# Antibody changes against a ubiquitin-like domain-containing protein

The target is a ubiquitin-like domain-containing protein from a marine sediment metagenome.

Target sequence: MAGQPMKVTVDSNMSIYGVFQPPIDIELQEPENTLRGLLKGLSDLCKSVDFISRGEIGSDIQKVLVNDEESYSLDNALHDGDKVTVVVEMAPLGGG

Starting antibody Fv, with VH and VL each numbered sequentially: VH: EVQLVESGGGLVQPGGSLRLSCAASGFTSIINPMHWVRQAPGKGLEWVGLIIRFLGKPIYDPKFQDRATISADNSKNTAYLQMNSLRAEDTAVYYCAREDRYYFDYWGQGTLVTVSS VL: DIQMTQSPSSLSASVGDRVTITCRASRDINNFLNWYQQKPGKAPKVLIYYADNLEEGVPSRFSGSGSGTDYTLTISSLQPEDFATYYCLQNDDFLATFGQGTKVEIK

Backbone model:
């Protein structure tokens, strides 16, 4: 039984020209309508950034906001229309 | 458990089109990119492109850019490959494959497209 | 676009032989290099991922090595079931590129 598709707006200081230019709506589905699912998707999209590893927020994440409040609750459900901001630690040589 | 099943192959005339489906089951994720790979008889594997399903964004090998369209219907957990202006050299088994960050961890069994007069 | 040069294109070897297959990328691919085995009529099956990690269930006679642009698959003691074609694949960034393949025949 597939869950309802839902859209979350993602904003970030990380972008990939022509592919991922936030703010942008993404689609998520249960059970991956969570911060964990979102970060896994970003990790697969940008392999040079550690968004999530070993079950925890990755070392390259400066902060995460859900609806403008810091949140690190990886498995709580996100809802249609939620806004998630992912701020990536930008290094001069290897940042996003 | 995890399965990818391609369909839509068959005999096509030169100049025609193909539209292949890759139905996924046994996993819930649209997070993993889905790839199309083909193999002409007796030849090697050739990457065609992928779809980043949670963005709705396809990416192609440049040699197919002008005549291939990769799309997905996430509610059906299905990816699609359409190719137009087919020629004999497009005769191949077409595979879909799921990527999990490091490698293609699941492959379909392929669907044969034969382009012949 | 990344070019992958795989060699040799084919080889014949006896059971028990050590077999080495190489792939060279046109640029550093950051260890995003995989080795696949394909038997006739079957989909490819991963053996080694991320340069040197052995996939679960794959016999330990298979190993991968290398970094940067040069990567190697080794079969330490060839077995009759290893008759197959082997492919390297790079998947650094979005684009993927296969090597041309190496057909391994058992004498």
């Amino acid at each position: 039984m597939a869950g309802q598709p839902m859209k979350v707006t993602v904003d970030s200081n990380m972008s990939i020209y022509g592919v991922f230019q936030p703010p942008i709506d993404i689609e998520l589905q249960e059970p991956e309508n969570t911060l964990r699912g979102l970060l896994k998707g970003l990790s697969d999209l940008c392999k040079s950034v550690d968004f999530i590893s070993r079950g925890e927020i990755g070392s390259d994440i400066q902060k995460v906001l859900v609806n403008d409040e810091e949140s690190y609750s990886l498995d709580n459900a996100l809802h249609d229309g939620d806004k998630v901001t992912v701020v990536v630690e930008m290094a001069p040589l290897g940042g996003g | 458990e995890v399965q990818l099943v391609e369909s839509g192959g068959g005999l096509v005339q030169p100049g025609g089109s193909l539209r292949l489906s890759c139905a996924a089951s046994g996993f819930t994720s649209i997070i993993n990119p889905m790839h199309w790979v083909r193999q002409a008889p007796g030849k090697g594997l050739e990457w065609v492109g992928l779809i980043i399903r949670f963005l709705g964004k396809p990416i192609y090998d440049p040699k197919f850019q002008d005549r291939a369209t990769i799309s997905a219907d996430n509610s059906k957990n299905t990816a699609y490959l359409q190719m137009n202006s087919l020629r004999a050299e497009d005769t191949a088994v077409y595979y879909c494959a799921r990527e999990d960050r490091y490698y293609f961890d699941y492959w379909g069994q392929g669907t044969l497209v034969t382009v012949s007069s | 676009d990344i070019q992958m040069t795989q060699s040799p294109s084919s080889l014949s070897a006896s059971v028990g032989d050590r077999v080495t297959i190489t792939c060279r990328a046109s640029r550093d691919i950051n260890n995003f290099l995989n080795w696949y085995q394909q038997k006739p009529g079957k989909a490819p099956k991963v053996l080694i991922y991320y340069a040197d990690n052995l996939e679960e269930g794959v016999p330990s006679r298979f190993s991968g090595s290398g970094s940067g642009t040069d990567y190697t698959l080794t079969i330490s003691s060839l077995q009759p079931e290893d008759f197959a074609t082997y492919y390297c694949l790079q998947n650094d960034d979005f684009l993927a590129t296969f090597g041309q393949g190496t057909k391994v025949e058992i004498k």

All structures and outcomes here are computed predictions, untested by experiment.

## Step 1: VH R101Q

With VH R101Q in place, the binder is predicted to bind worse than the starting design. In CDR-H3, VH R101 hydrogen-bonds to the target's S43 side chain and to the backbone of S43 and K47, around the end of a helix. Glutamine only grazes target D44 and K47. Being shorter and neutral, it probably cannot reproduce arginine's network, and the change is dropped.

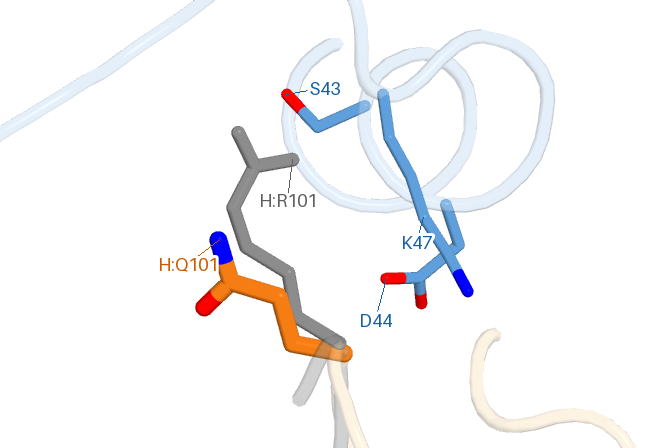
VH R101Q near target S43, D44 and K47, with the old side chain gray, the new one orange and target residues blue. These views use one predicted model apiece and draw its polar contacts as dashes; the text follows the consensus of the predictions, so the two can differ.

## Step 2: VH I31T and VL F32Y

VH I31T with VL F32Y roughly matches the running best in predicted binding. In CDR-H1, isoleucine rests against target E32, K40 and G41. Threonine keeps the G41 contact and hydrogen-bonds to K40, as VH N32 now does too. In CDR-L1, tyrosine lies against target K47 just as phenylalanine does. Trading packing for polar contacts appears to break even, and neither change is kept.

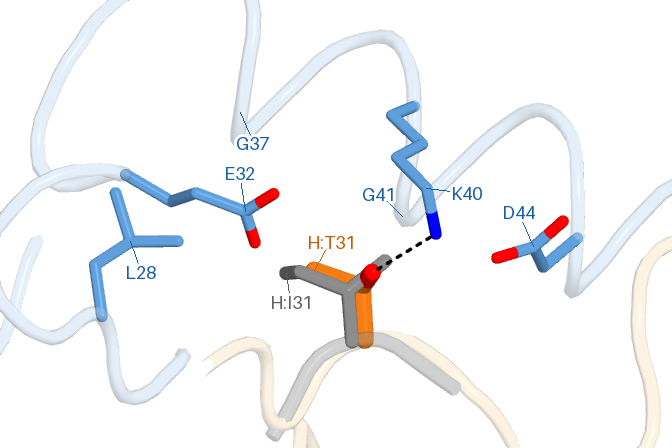
VH I31T beside target E32, K40 and G41.

## Step 3: VH I30W and VH E99D

After VH I30W and VH E99D, the model shows a large loss in affinity. Originally, VH I30 in CDR-H1 packs against target E27 and Q29, while VH E99 in CDR-H3 forms a salt bridge with target K47. The variant cannot be placed reliably. Tryptophan may be too bulky or aspartate too short, but the pairing leaves the cause open.

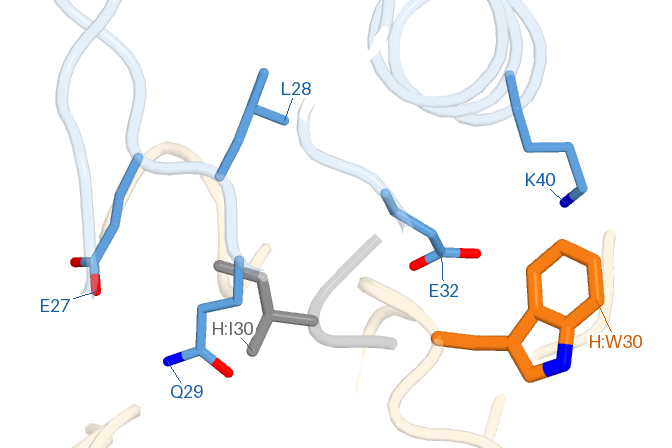
VH I30W, overlaid on the earlier design's pose, near target E27, L28 and Q29.

## Step 4: VH L55I and VH D100E

With VH L55I and VH D100E, the binder is expected to bind worse. VH L55 in CDR-H2 contacts target L45, and VH D100 in CDR-H3 pairs with target K40 while lying near the like-charged D44. Both changes preserve chemical character, yet the variant's position on the target is uncertain, so contacts cannot explain the loss. The starting design remains the running best.

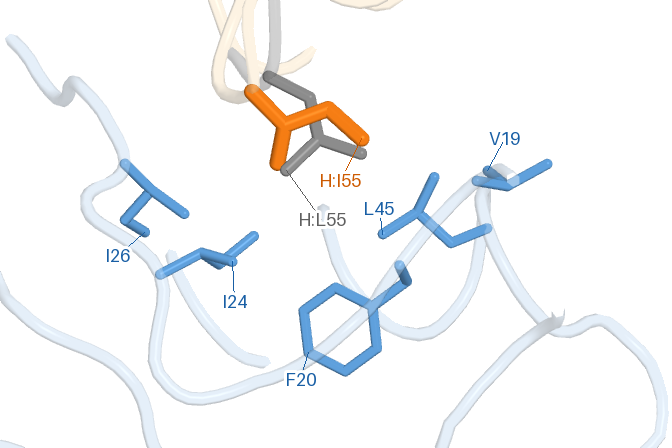
VH L55I near target V19, F20, I24, I26 and L45.

## Step 5: VL L95R

VL L95R outperforms the running best in the prediction and is carried forward. Neither leucine nor arginine makes a persistent target contact from this CDR-L3 position, so the contacts do not explain the gain. An indirect effect on the neighbouring loops is possible.

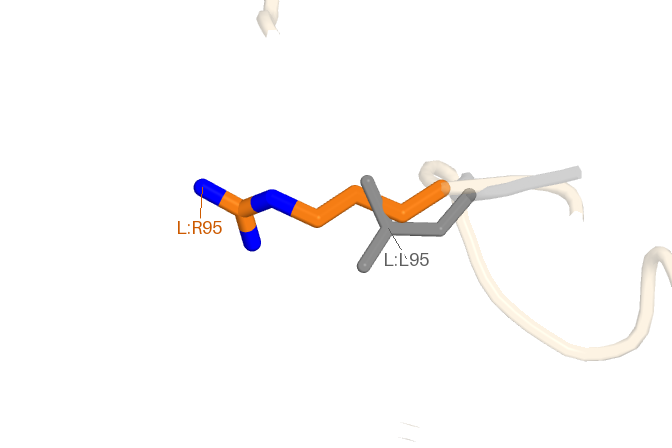
VL L95R, with no target residue close enough to be drawn.

## Step 6: VH S29Y and VH I30N

After VH S29Y and VH I30N, predicted affinity falls below the running best. In CDR-H1, serine's hydrogen bond to target E32 gives way to a glancing tyrosine contact with Q29 and E32. Asparagine replaces isoleucine's packing with a hydrogen bond to the target E27 backbone. Elsewhere, framework VH N74 loses its bond to E27, and VH I59 leaves target V19. One new bond apparently cannot repay these losses.

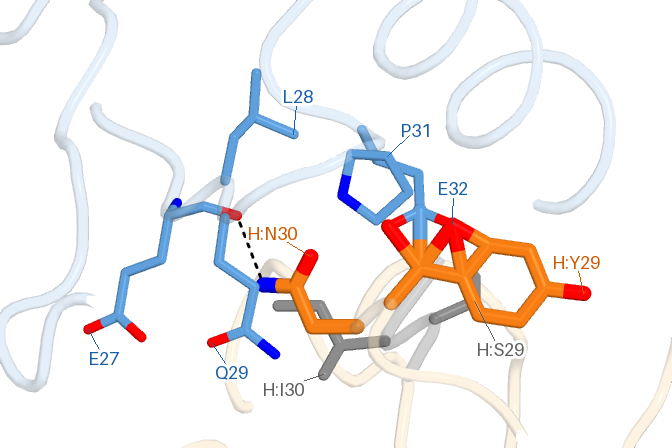
VH S29Y and VH I30N near target E27, Q29 and E32.

## Step 7: VH I30R and VH K57E

With VH I30R and VH K57E in place, modelled binding is far worse. VH I30 gives up its compact hydrophobic side chain beside target E27 and Q29. In CDR-H2, VH K57 normally hydrogen-bonds to the target G18 backbone and lies against V19. No dependable bound arrangement emerges. Glutamate cannot donate a hydrogen bond as lysine does, though either change could be responsible.

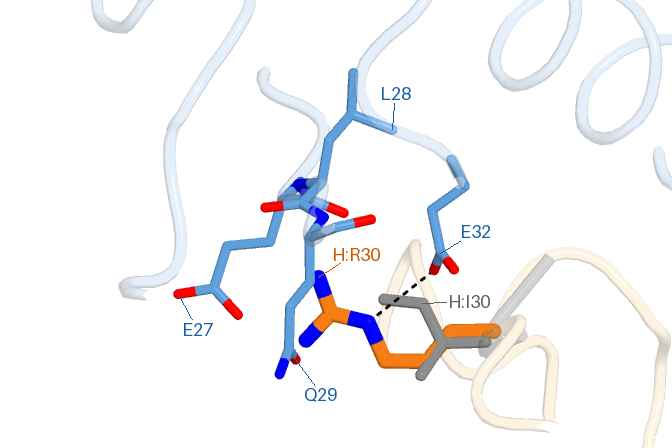
VH I30R near target E27, L28, Q29 and E32.

## Step 8: VH R101N and VL D92I

VH R101N with VL D92I falls far short of the running best in predicted binding. Asparagine loses arginine's bonds to target S43 and K47 and only brushes K40 and D44. In CDR-L3, VL position 92 has marginal contact with K47 both before and after. Some packing is gained in CDR-H1 and CDR-H2, without rescuing the design. The lost arginine network is the likelier cause, consistent with step 1.

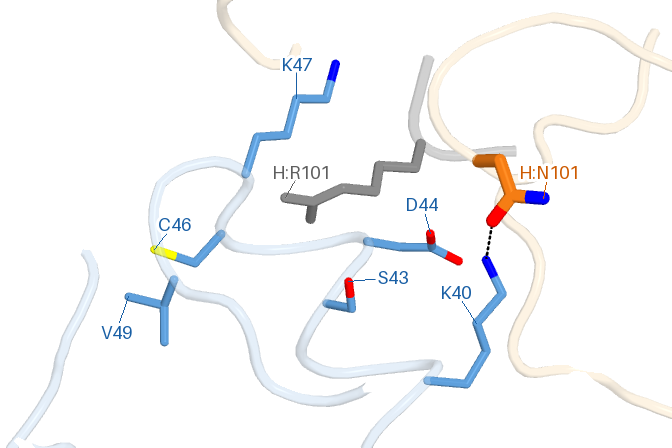
VH R101N near target K40, S43, D44 and K47.

## Step 9: VH L55P and VL N91D

After VH L55P and VL N91D, computed affinity drops sharply. In the running best, VH L55 packs against target F20 and L45, and the backbone of VL N91 in CDR-L3 hydrogen-bonds to target K47. The variant's binding geometry is unresolved. Proline may distort CDR-H2, or the added charge may disturb CDR-L3.

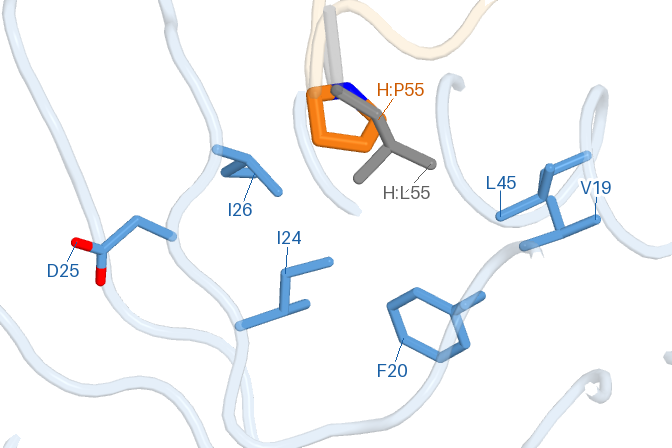
VH L55P, overlaid on the earlier design's pose, near target V19, F20 and L45.

## Step 10: VH T28L and VH L55I

With VH T28L and VH L55I, the binder is predicted to bind better, and this becomes the running best. In CDR-H1, threonine skims target Q29, E30 and P31. Leucine makes no lasting contact, but neighbouring VH F27 now packs against P31. At VH position 55, isoleucine shifts the contact from target F20 and L45 to V19.

Either rearrangement may improve the hydrophobic fit. VH L55I also features in the unsuccessful step 4, so its companion changes evidently matter.

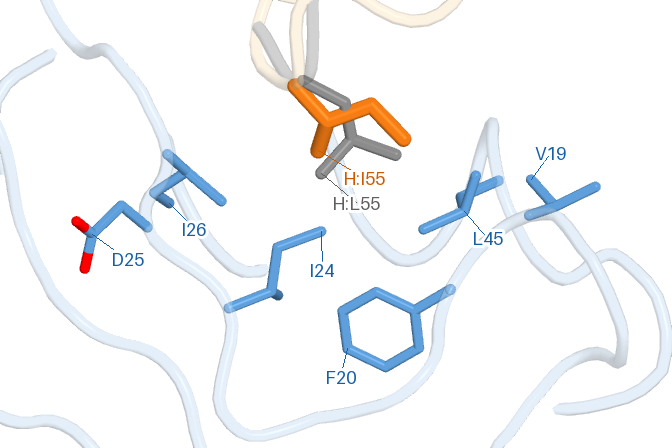
VH L55I near target V19, F20, I24 and L45.

## Step 11: VH R101T

VH R101T underperforms the running best in the model. Threonine forms hydrogen bonds with target K40 and D44, but arginine's bonds to the S43 and K47 backbone disappear, along with its packing on K47. VH N32 also loses a hydrogen bond to target D44. Which partners this position reaches seems to matter more than simply making hydrogen bonds.

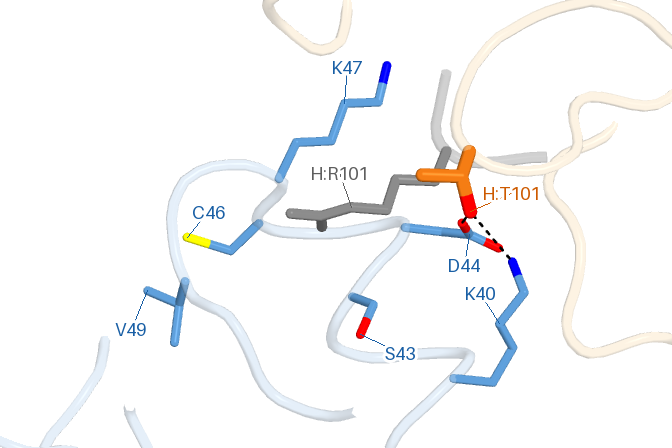
VH R101T near target K40, S43, D44 and K47.

## Step 12: VH R101N and VL F32L

After VH R101N and VL F32L, a large loss in affinity is predicted. Asparagine again makes only faint contact with target K40 and D44, whereas VL L32 preserves the packing on target K47. VH F54 and VH I55 gain contact with target L45, and VH Y102 bonds to the S43 backbone, while VH N32 releases D44. Arginine's removal is again the main suspect, although VL F32L may contribute.

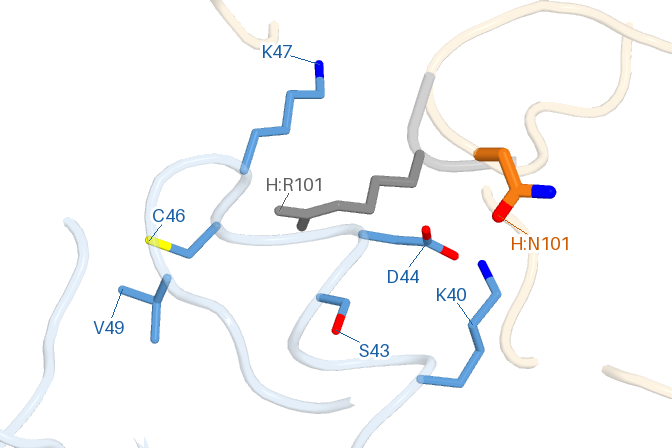
VH R101N beside target K40, S43, D44 and K47.

## Step 13: VH R101W and VL F94M

With VH R101W and VL F94M, the binder is expected to bind far worse. The pair removes both the arginine at target S43 and K47 and the CDR-L3 phenyl ring that covers target I16, V19 and L45. The model finds no trustworthy placement. Tryptophan lacks arginine's multiple hydrogen-bond donors and methionine lacks a flat aromatic face, so both may be costly.

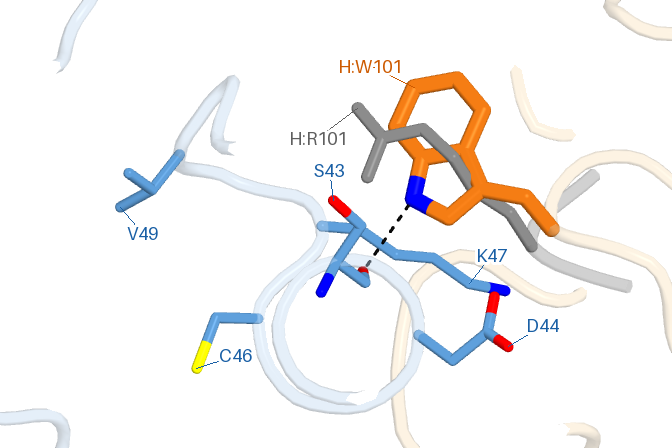
VH R101W near target S43, D44 and K47.

## Step 14: VL F94N

VL F94N ranks below the running best in predicted binding. Asparagine hydrogen-bonds to the target L45 backbone but abandons the packing against I16, V19 and L45. The bond between VH N32 and target D44 also disappears. This single change suggests that the greasy patch is better served by a large nonpolar side chain than by a small polar one.

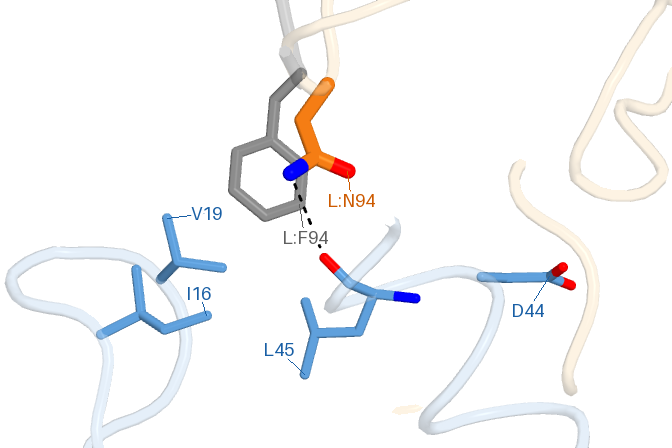
VL F94N near target I16, V19 and L45.

## Step 15: VH S29D and VH D100E

After VH S29D and VH D100E, modelled affinity is much lower. Aspartate replaces serine's hydrogen bond to target E32 with a close approach between two negative charges. VH E100 only grazes target D44. VH F27 loses its packing on target P31, and VH R101 its packing on K47. Repulsion at E32 is a plausible cause, but VH D100E also appears in step 4 and may share responsibility.

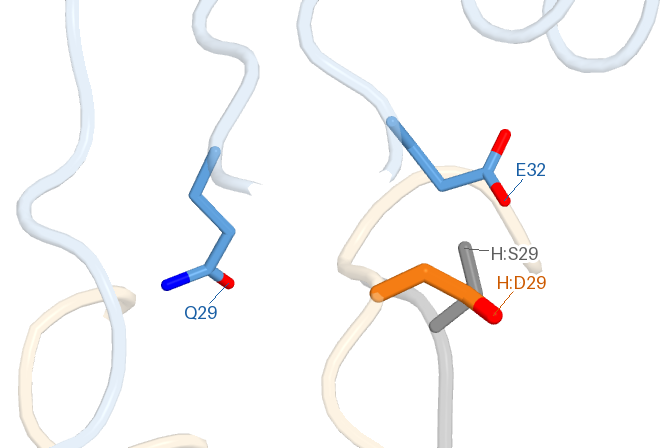
VH S29D near target Q29 and E32.

## Step 16: VH N32L and VL D92E

With VH N32L and VL D92E in place, the binder is predicted to bind better, and both are kept. In CDR-H1, leucine exchanges asparagine's hydrogen bond to target D44 for packing against K40 and D44, whose side chains offer carbon surface behind their charged tips. VL position 92 still only brushes target K47. The acidic residue near D44 is now VH E99 instead of VH D100. The new packing may explain the gain, although neither change is tested alone.

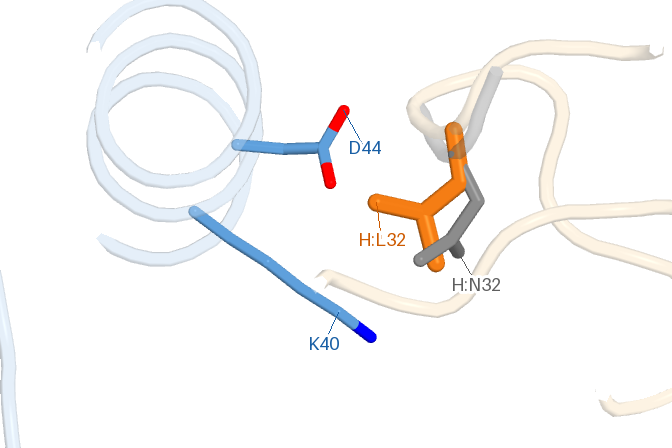
VH N32L beside target K40 and D44.

## The resulting design

The best design overall comes from step 16 and carries VH T28L, N32L and L55I with VL D92E and L95R. It is predicted to bind far better than the start, with a confidently modelled interface.

Final sequence: VH: EVQLVESGGGLVQPGGSLRLSCAASGFLSIILPMHWVRQAPGKGLEWVGLIIRFIGKPIYDPKFQDRATISADNSKNTAYLQMNSLRAEDTAVYYCAREDRYYFDYWGQGTLVTVSS VL: DIQMTQSPSSLSASVGDRVTITCRASRDINNFLNWYQQKPGKAPKVLIYYADNLEEGVPSRFSGSGSGTDYTLTISSLQPEDFATYYCLQNEDFRATFGQGTKVEIK

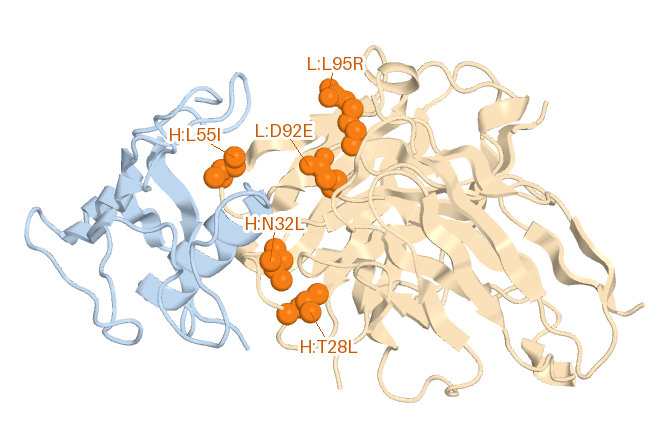
The final complex, with the target pale blue, the binder pale orange and side chains that differ from the start as orange spheres.

## What the target wants from a binder

The predictions favor arginine at VH 101, bonding to target S43 and the K47 backbone. Every replacement tried fares worse, including glutamine and threonine on their own. Around target K47, the best design also keeps the VH E99 salt bridge, VL F32 packing and the VL N91 backbone bond.

They also favor hydrophobic cover. VL F94 lies over target I16, V19 and L45, supported by VH I52, I55 and I59. VH F54, never varied, packs between the strand residues I26 and L28 and the helix residues L38, G41 and L42, with a backbone bond to E27. Aliphatic side chains at VH 30, 31 and 32 suit the surface from target Q29 to D44, although threonine appears tolerated at VH 31. VH S29 and VH K57 supply hydrogen bonds to target E32 and the G18 backbone.

The predictions argue against shortening VH R101 or making VL F94 small and polar. On the weaker evidence of paired changes, they also discourage an acid facing target E32, bulky or polar residues at VH 30, proline at VH 55, and glutamate at VH 57 or 100.